Side-Chain Changes in a Minibinder for a DUF806 Family Protein

The starting design was a helical minibinder of 89 residues, lying across strands, loops and a short stretch of helix on its target, a DUF806 family protein. All structures and binding outcomes described here were predicted by computation, not measured.

Target sequence: MATKAAELAMLLQDNVDKFEGLSANHIHAFMIPQDDTSTDVPILVINEVPMKSRSYANNTPLTELSRIQITYYCPPTYEGDIEGLARSVETFLLPEGYALYSDAGWAMTPDSQNITNTYKFNYIKDLLD

Starting binder sequence: SEEFEEKYSYFEELYEALKEKGDEKAAKIIEKAMELLEEYDFDDELFVSYLEIRAAKHPEYKEEYMEIKEMMKDKGFDAEALDDFLERN

The binder's third helix supplied most of the interface. Its Glu45 formed a salt bridge with target Arg67, Ser49 hydrogen-bonded to target Asn122, and Arg54 paired with target Asp129. Binder Leu46, Tyr50 and Ile53 covered a patch including target Leu65, Ala99 and Ile124, while Ala56 and Lys57 met target Pro95. To one side, binder Glu35, Leu36 and Tyr40 rested on target Leu62, Thr63 and Leu65, respectively. Every change below was made in the binder.

The first candidate, p.Glu35Asp/p.Arg54Lys, was predicted to be neutral. The shorter Asp35 only grazed target Leu62, which binder Glu39 now engaged. Lys54 kept the salt bridge to target Asp129 and added one to Asp126, suggesting that either positive side chain suited this acidic patch.

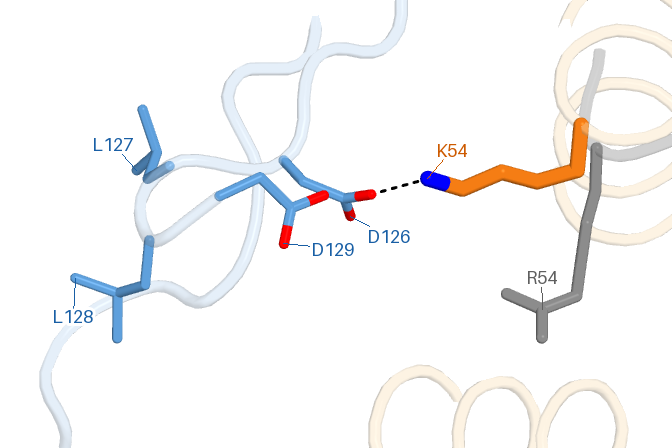
The p.Arg54Lys change near target Asp126 and Asp129, with the old side chain gray, the new one orange and target residues blue. Only one of the repeated predictions is pictured each time, with dashes for its possible hydrogen bonds; the description keeps to bonds found in a majority of the models.

The pair p.Leu36Asp/p.Tyr50Pro scored far below the starting design. Leu36 had lain against target Thr63 and Tyr50 against target Ile124, but the candidate could not be docked reliably. Proline lacks the amide hydrogen needed within a helix, and aspartate is a poor substitute for a nonpolar contact, so either could have been responsible.

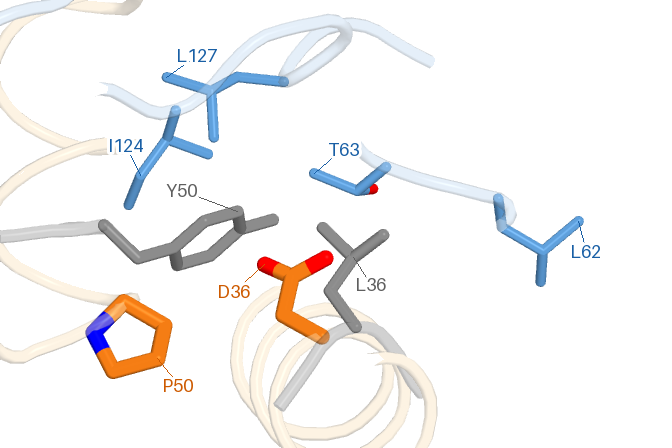
The p.Leu36Asp/p.Tyr50Pro candidate laid onto the earlier pose, near target Thr63 and Ile124.

The calculation strongly disfavored p.Glu39Trp/p.Glu45Leu. No dependable binding mode emerged. A bulky tryptophan replaced a loop residue that had skimmed target Arg54 and Pro61, while leucine removed the charge that paired with target Arg67. Crowding and the missing salt bridge were both plausible causes.

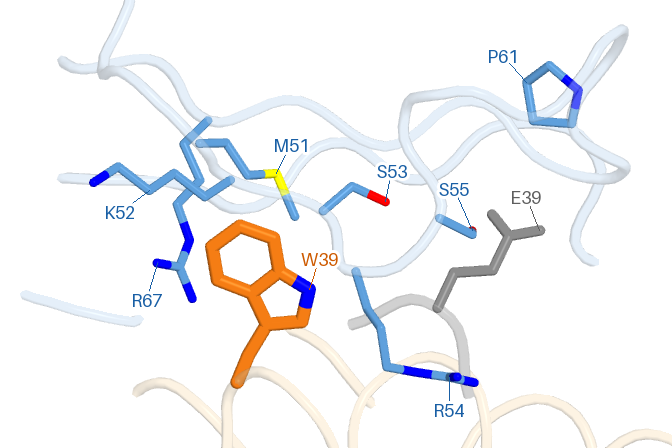
The p.Glu39Trp candidate laid onto the earlier pose, near target Arg54 and Pro61.

With p.Ser49Asp/p.His58Leu, the design ranked far worse than the start. Its placement became uncertain. Binder His58 had made no lasting contact, whereas Ser49 had hydrogen-bonded to target Asn122, where a larger, charged side chain may have been hard to accommodate.

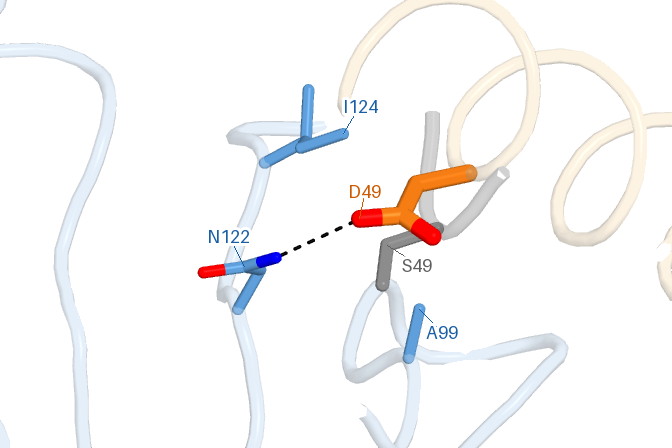
The p.Ser49Asp change beside target Ala99, Asn122 and Ile124.

The candidate p.Leu36Lys/p.Glu38Leu scored about level with the start. Lys36 gave up the leucine's contact with target Thr63, and position 38 stayed clear of the target with either residue. Binder Phe85 also left target Leu94, so neither lost contact appeared essential.

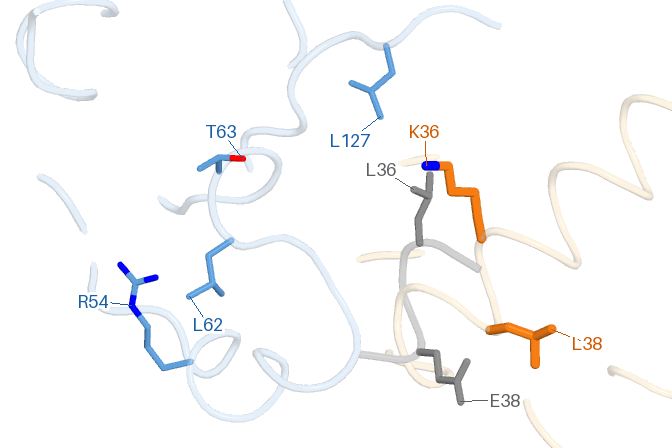
The p.Leu36Lys/p.Glu38Leu changes near target Leu62 and Thr63.

Next, p.Ser49Asp/p.Glu52Ile underperformed the start in silico. Asp49 kept a hydrogen bond to target Asn122 and touched Ala99, and Ile52 settled against target Leu94, which the glutamate had only brushed. However, binder Glu45 lost its hold on target Arg67 and Tyr101. That loss may have outweighed the new nonpolar contact.

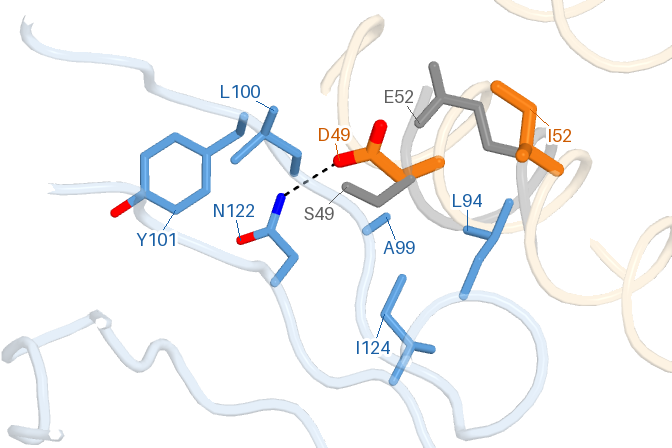
The p.Ser49Asp/p.Glu52Ile changes near target Leu94, Ala99 and Asn122.

The combination p.Asp43Asn/p.Phe85Ile made no appreciable difference to the ranking. Asn43 lost the aspartate's marginal contact with target Arg67, and Ile85, in the fifth helix, no longer reached target Leu94. Both contacts seemed peripheral.

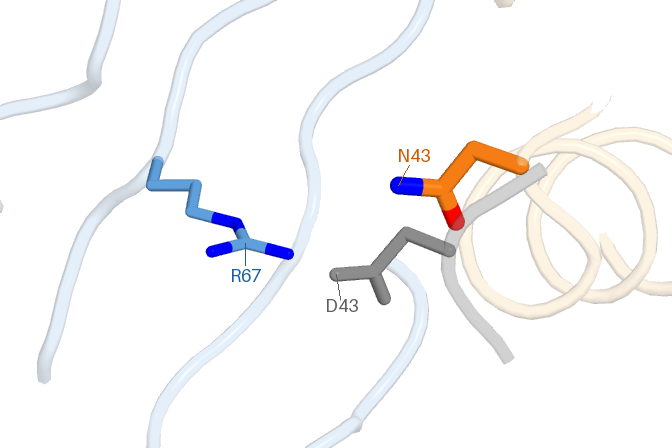
The p.Asp43Asn change near target Arg67.

The candidate p.Tyr40His/p.Glu52Leu scored far above the start and became the best design so far. His40 preserved the loop's contact with target Leu65 using a smaller ring. Leu52 nestled against target Leu94, replacing a charged, scarcely engaged side chain with a nonpolar one. That match offered a plausible explanation, although the two changes were not tested singly. Both were carried forward.

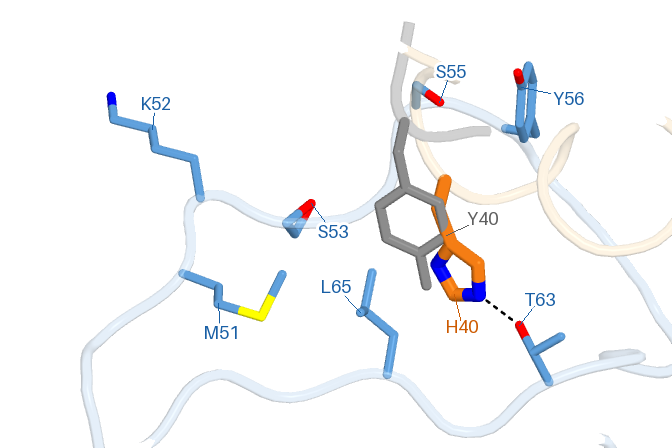
The p.Tyr40His change among target Ser53, Thr63 and Leu65.

Adding p.Leu37Phe/p.Glu45Met was predicted to be strongly deleterious. The model no longer placed the binder with confidence. Leu37 had made no stable target contact, but Glu45 had engaged target Arg67 and Tyr101. Methionine, like leucine earlier, could not form the salt bridge, which again suggested a need for negative charge here.

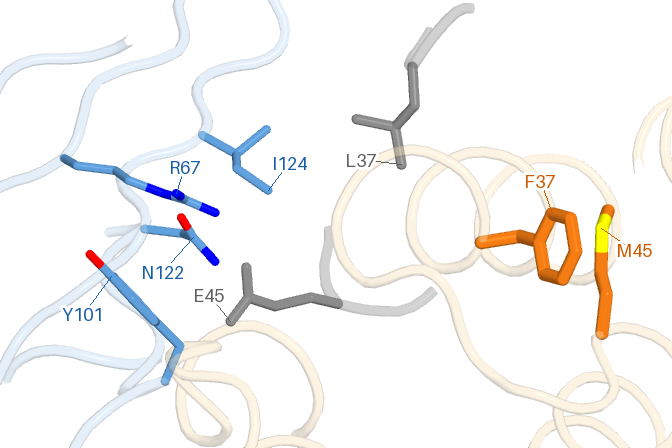
The p.Leu37Phe/p.Glu45Met candidate laid onto the earlier pose, near target Arg67 and Tyr101.

The pair p.Leu46Phe/p.Ile53Leu ranked far below the best design so far. Phe46 reached beyond target Leu65 and Asn122 to Met51, Arg67 and Ile124, and Leu53 added target Leu94 to the isoleucine's partners. Yet the binder shifted, and its Ala56 and Lys57 came away from target Pro95. The larger ring or the altered branching probably disturbed the seating of the helix, despite the extra contacts.

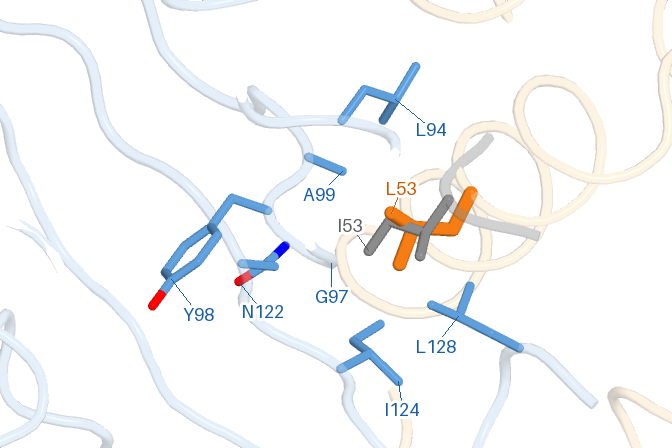
The p.Ile53Leu change among target Leu94, Gly97, Ala99 and Ile124.

The calculation disfavored p.His40Tyr/p.Lys57Arg. The restored Tyr40 touched target Ser53 as well as Leu65 and hydrogen-bonded to the backbone of Thr63. Arg57 stayed against target Pro95 and gained a hydrogen bond to its backbone. These added contacts did not explain the decline.

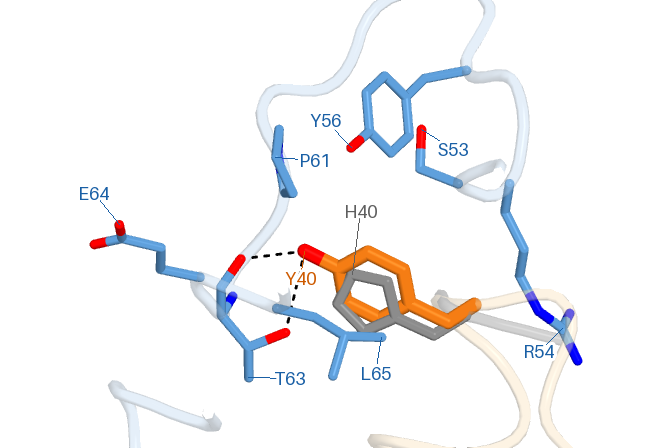
The p.His40Tyr change near target Ser53, Thr63 and Leu65.

The candidate p.Leu37Asn/p.Ser49Ala greatly underperformed the best design so far in silico. It yielded no trustworthy complex. Alanine lacked the hydroxyl with which Ser49 could hydrogen-bond to target Asn122. Leu37 had no regular partner on the target, but making it polar might have loosened the binder's own fold.

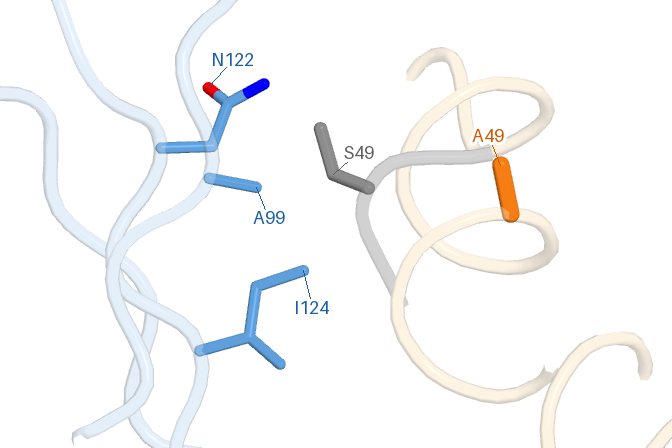
The p.Ser49Ala candidate laid onto the earlier pose, beside target Ala99, Asn122 and Ile124.

For p.Phe4Leu/p.Asp41Trp, the predicted effect was strongly deleterious. Position 4, in the first helix, remained off the interface, while Trp41 gave a previously unengaged loop position a contact with target Tyr56. The contacts left this result unexplained.

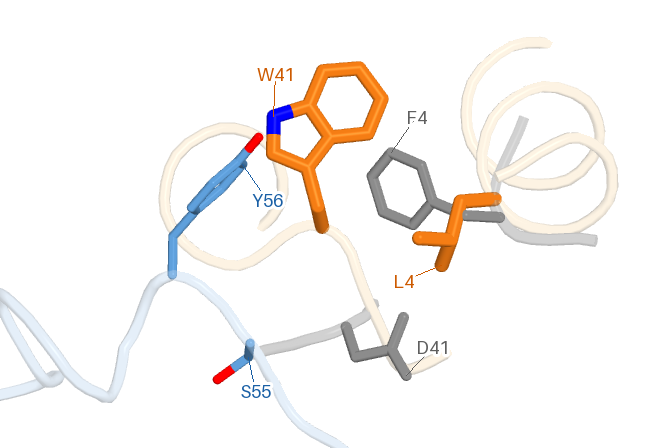
The p.Phe4Leu/p.Asp41Trp changes, with target Ser55 and Tyr56.

The pair p.Asp44Pro/p.Lys57Arg was favored by the calculation and was retained in the new best design so far. Arg57 again added a hydrogen bond to the backbone of target Pro95. Position 44 had no persistent target contact before or after, but it lay at the start of the third helix, where proline can steady the backbone. Since Arg57 had also appeared in a lower-ranked candidate, the difference pointed to Pro44, retention of His40, or both.

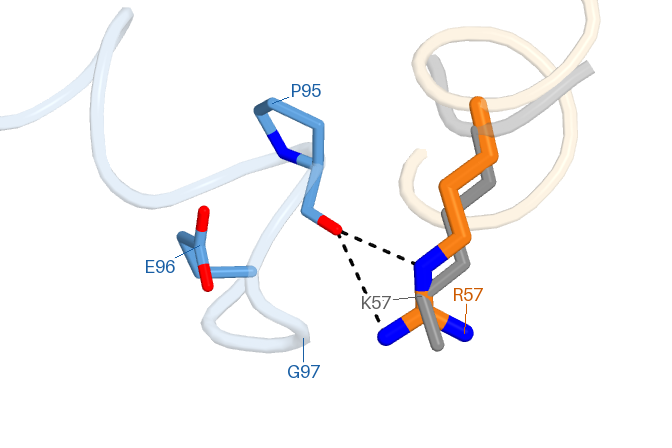
The p.Lys57Arg change beside target Pro95, Glu96 and Gly97.

With p.Lys7Asn/p.Tyr10Phe, the design ranked worse than the best design so far. Both positions lay in the first helix, off the interface. Elsewhere, binder Lys32 lost a salt bridge to target Asp126, and binder Leu36 traded target Leu62 and Asp126 for Ile124. The effect may therefore have been transmitted through the binder's fold.

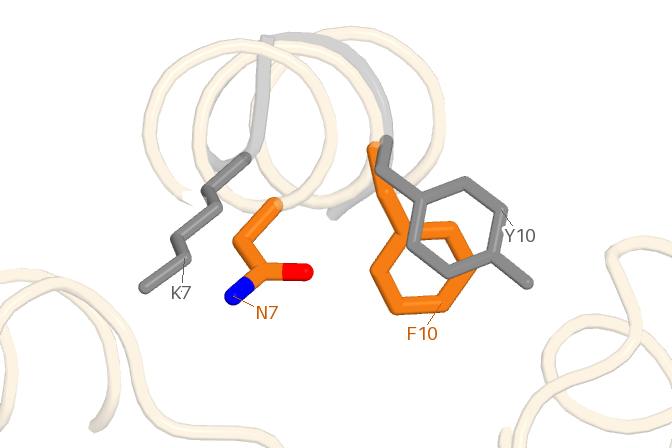
The p.Lys7Asn/p.Tyr10Phe changes, with no target residue close enough to be drawn.

The candidate p.Lys32Arg/p.Lys69Leu scored far below the best design so far. Although still positive, Arg32 lay against target Leu128 instead of pairing with Asp126, and position 69 remained away from the target. Binder Leu36 also lost target Asp126, and binder Leu52 lost target Leu94. A new salt bridge between binder Arg88 and target Glu90 apparently did not compensate.

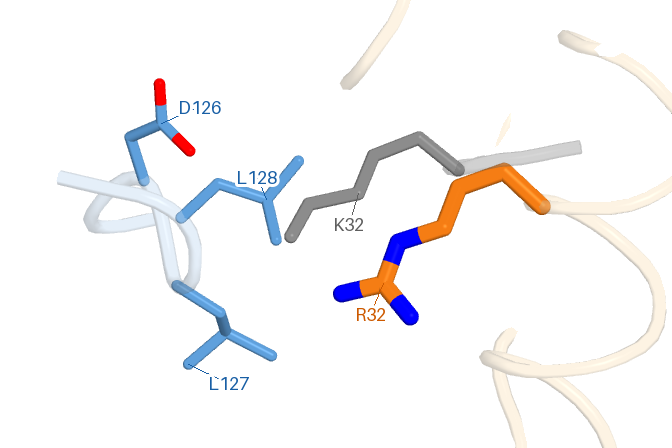
The p.Lys32Arg change near target Asp126 and Leu128.

The best design overall was thus p.Tyr40His/p.Asp44Pro/p.Glu52Leu/p.Lys57Arg, which ranked far better than the start and had a confidently predicted interface.

Final binder sequence: SEEFEEKYSYFEELYEALKEKGDEKAAKIIEKAMELLEEHDFDPELFVSYLLIRAARHPEYKEEYMEIKEMMKDKGFDAEALDDFLERN

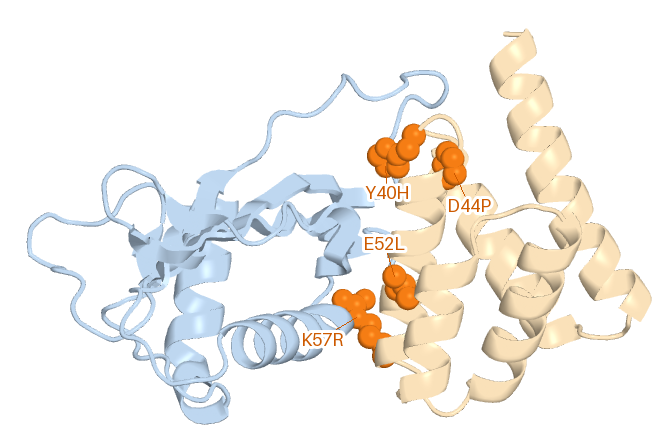
The final complex, with the target pale blue, the binder pale orange and side chains that differ from the start as orange spheres.

The predictions favored a binder whose third helix combined close nonpolar packing with a few polar anchors, although paired changes left each residue's role an inference. The anchors were an acidic Glu45 facing target Arg67 and a small, hydrogen-bonding Ser49 facing target Asn122. The packing came from Leu46 on target Leu65, Tyr50 and Ile53 around target Ile124, and Leu52 and Ala56 on target Leu94. The best combination also had Pro44 starting the helix, Arg57 at the backbone of target Pro95, His40 and Glu39 by target Thr63, and Lys32 opposite target Asp126.

The calculation disfavored candidates with a nonpolar residue at binder position 45, aspartate or alanine at 49, proline at 50, arginine at 32, tryptophan at 39 or 41, or Phe46 together with Leu53. Extra contacts alone did not improve predicted binding, and changes away from the interface could still weaken it.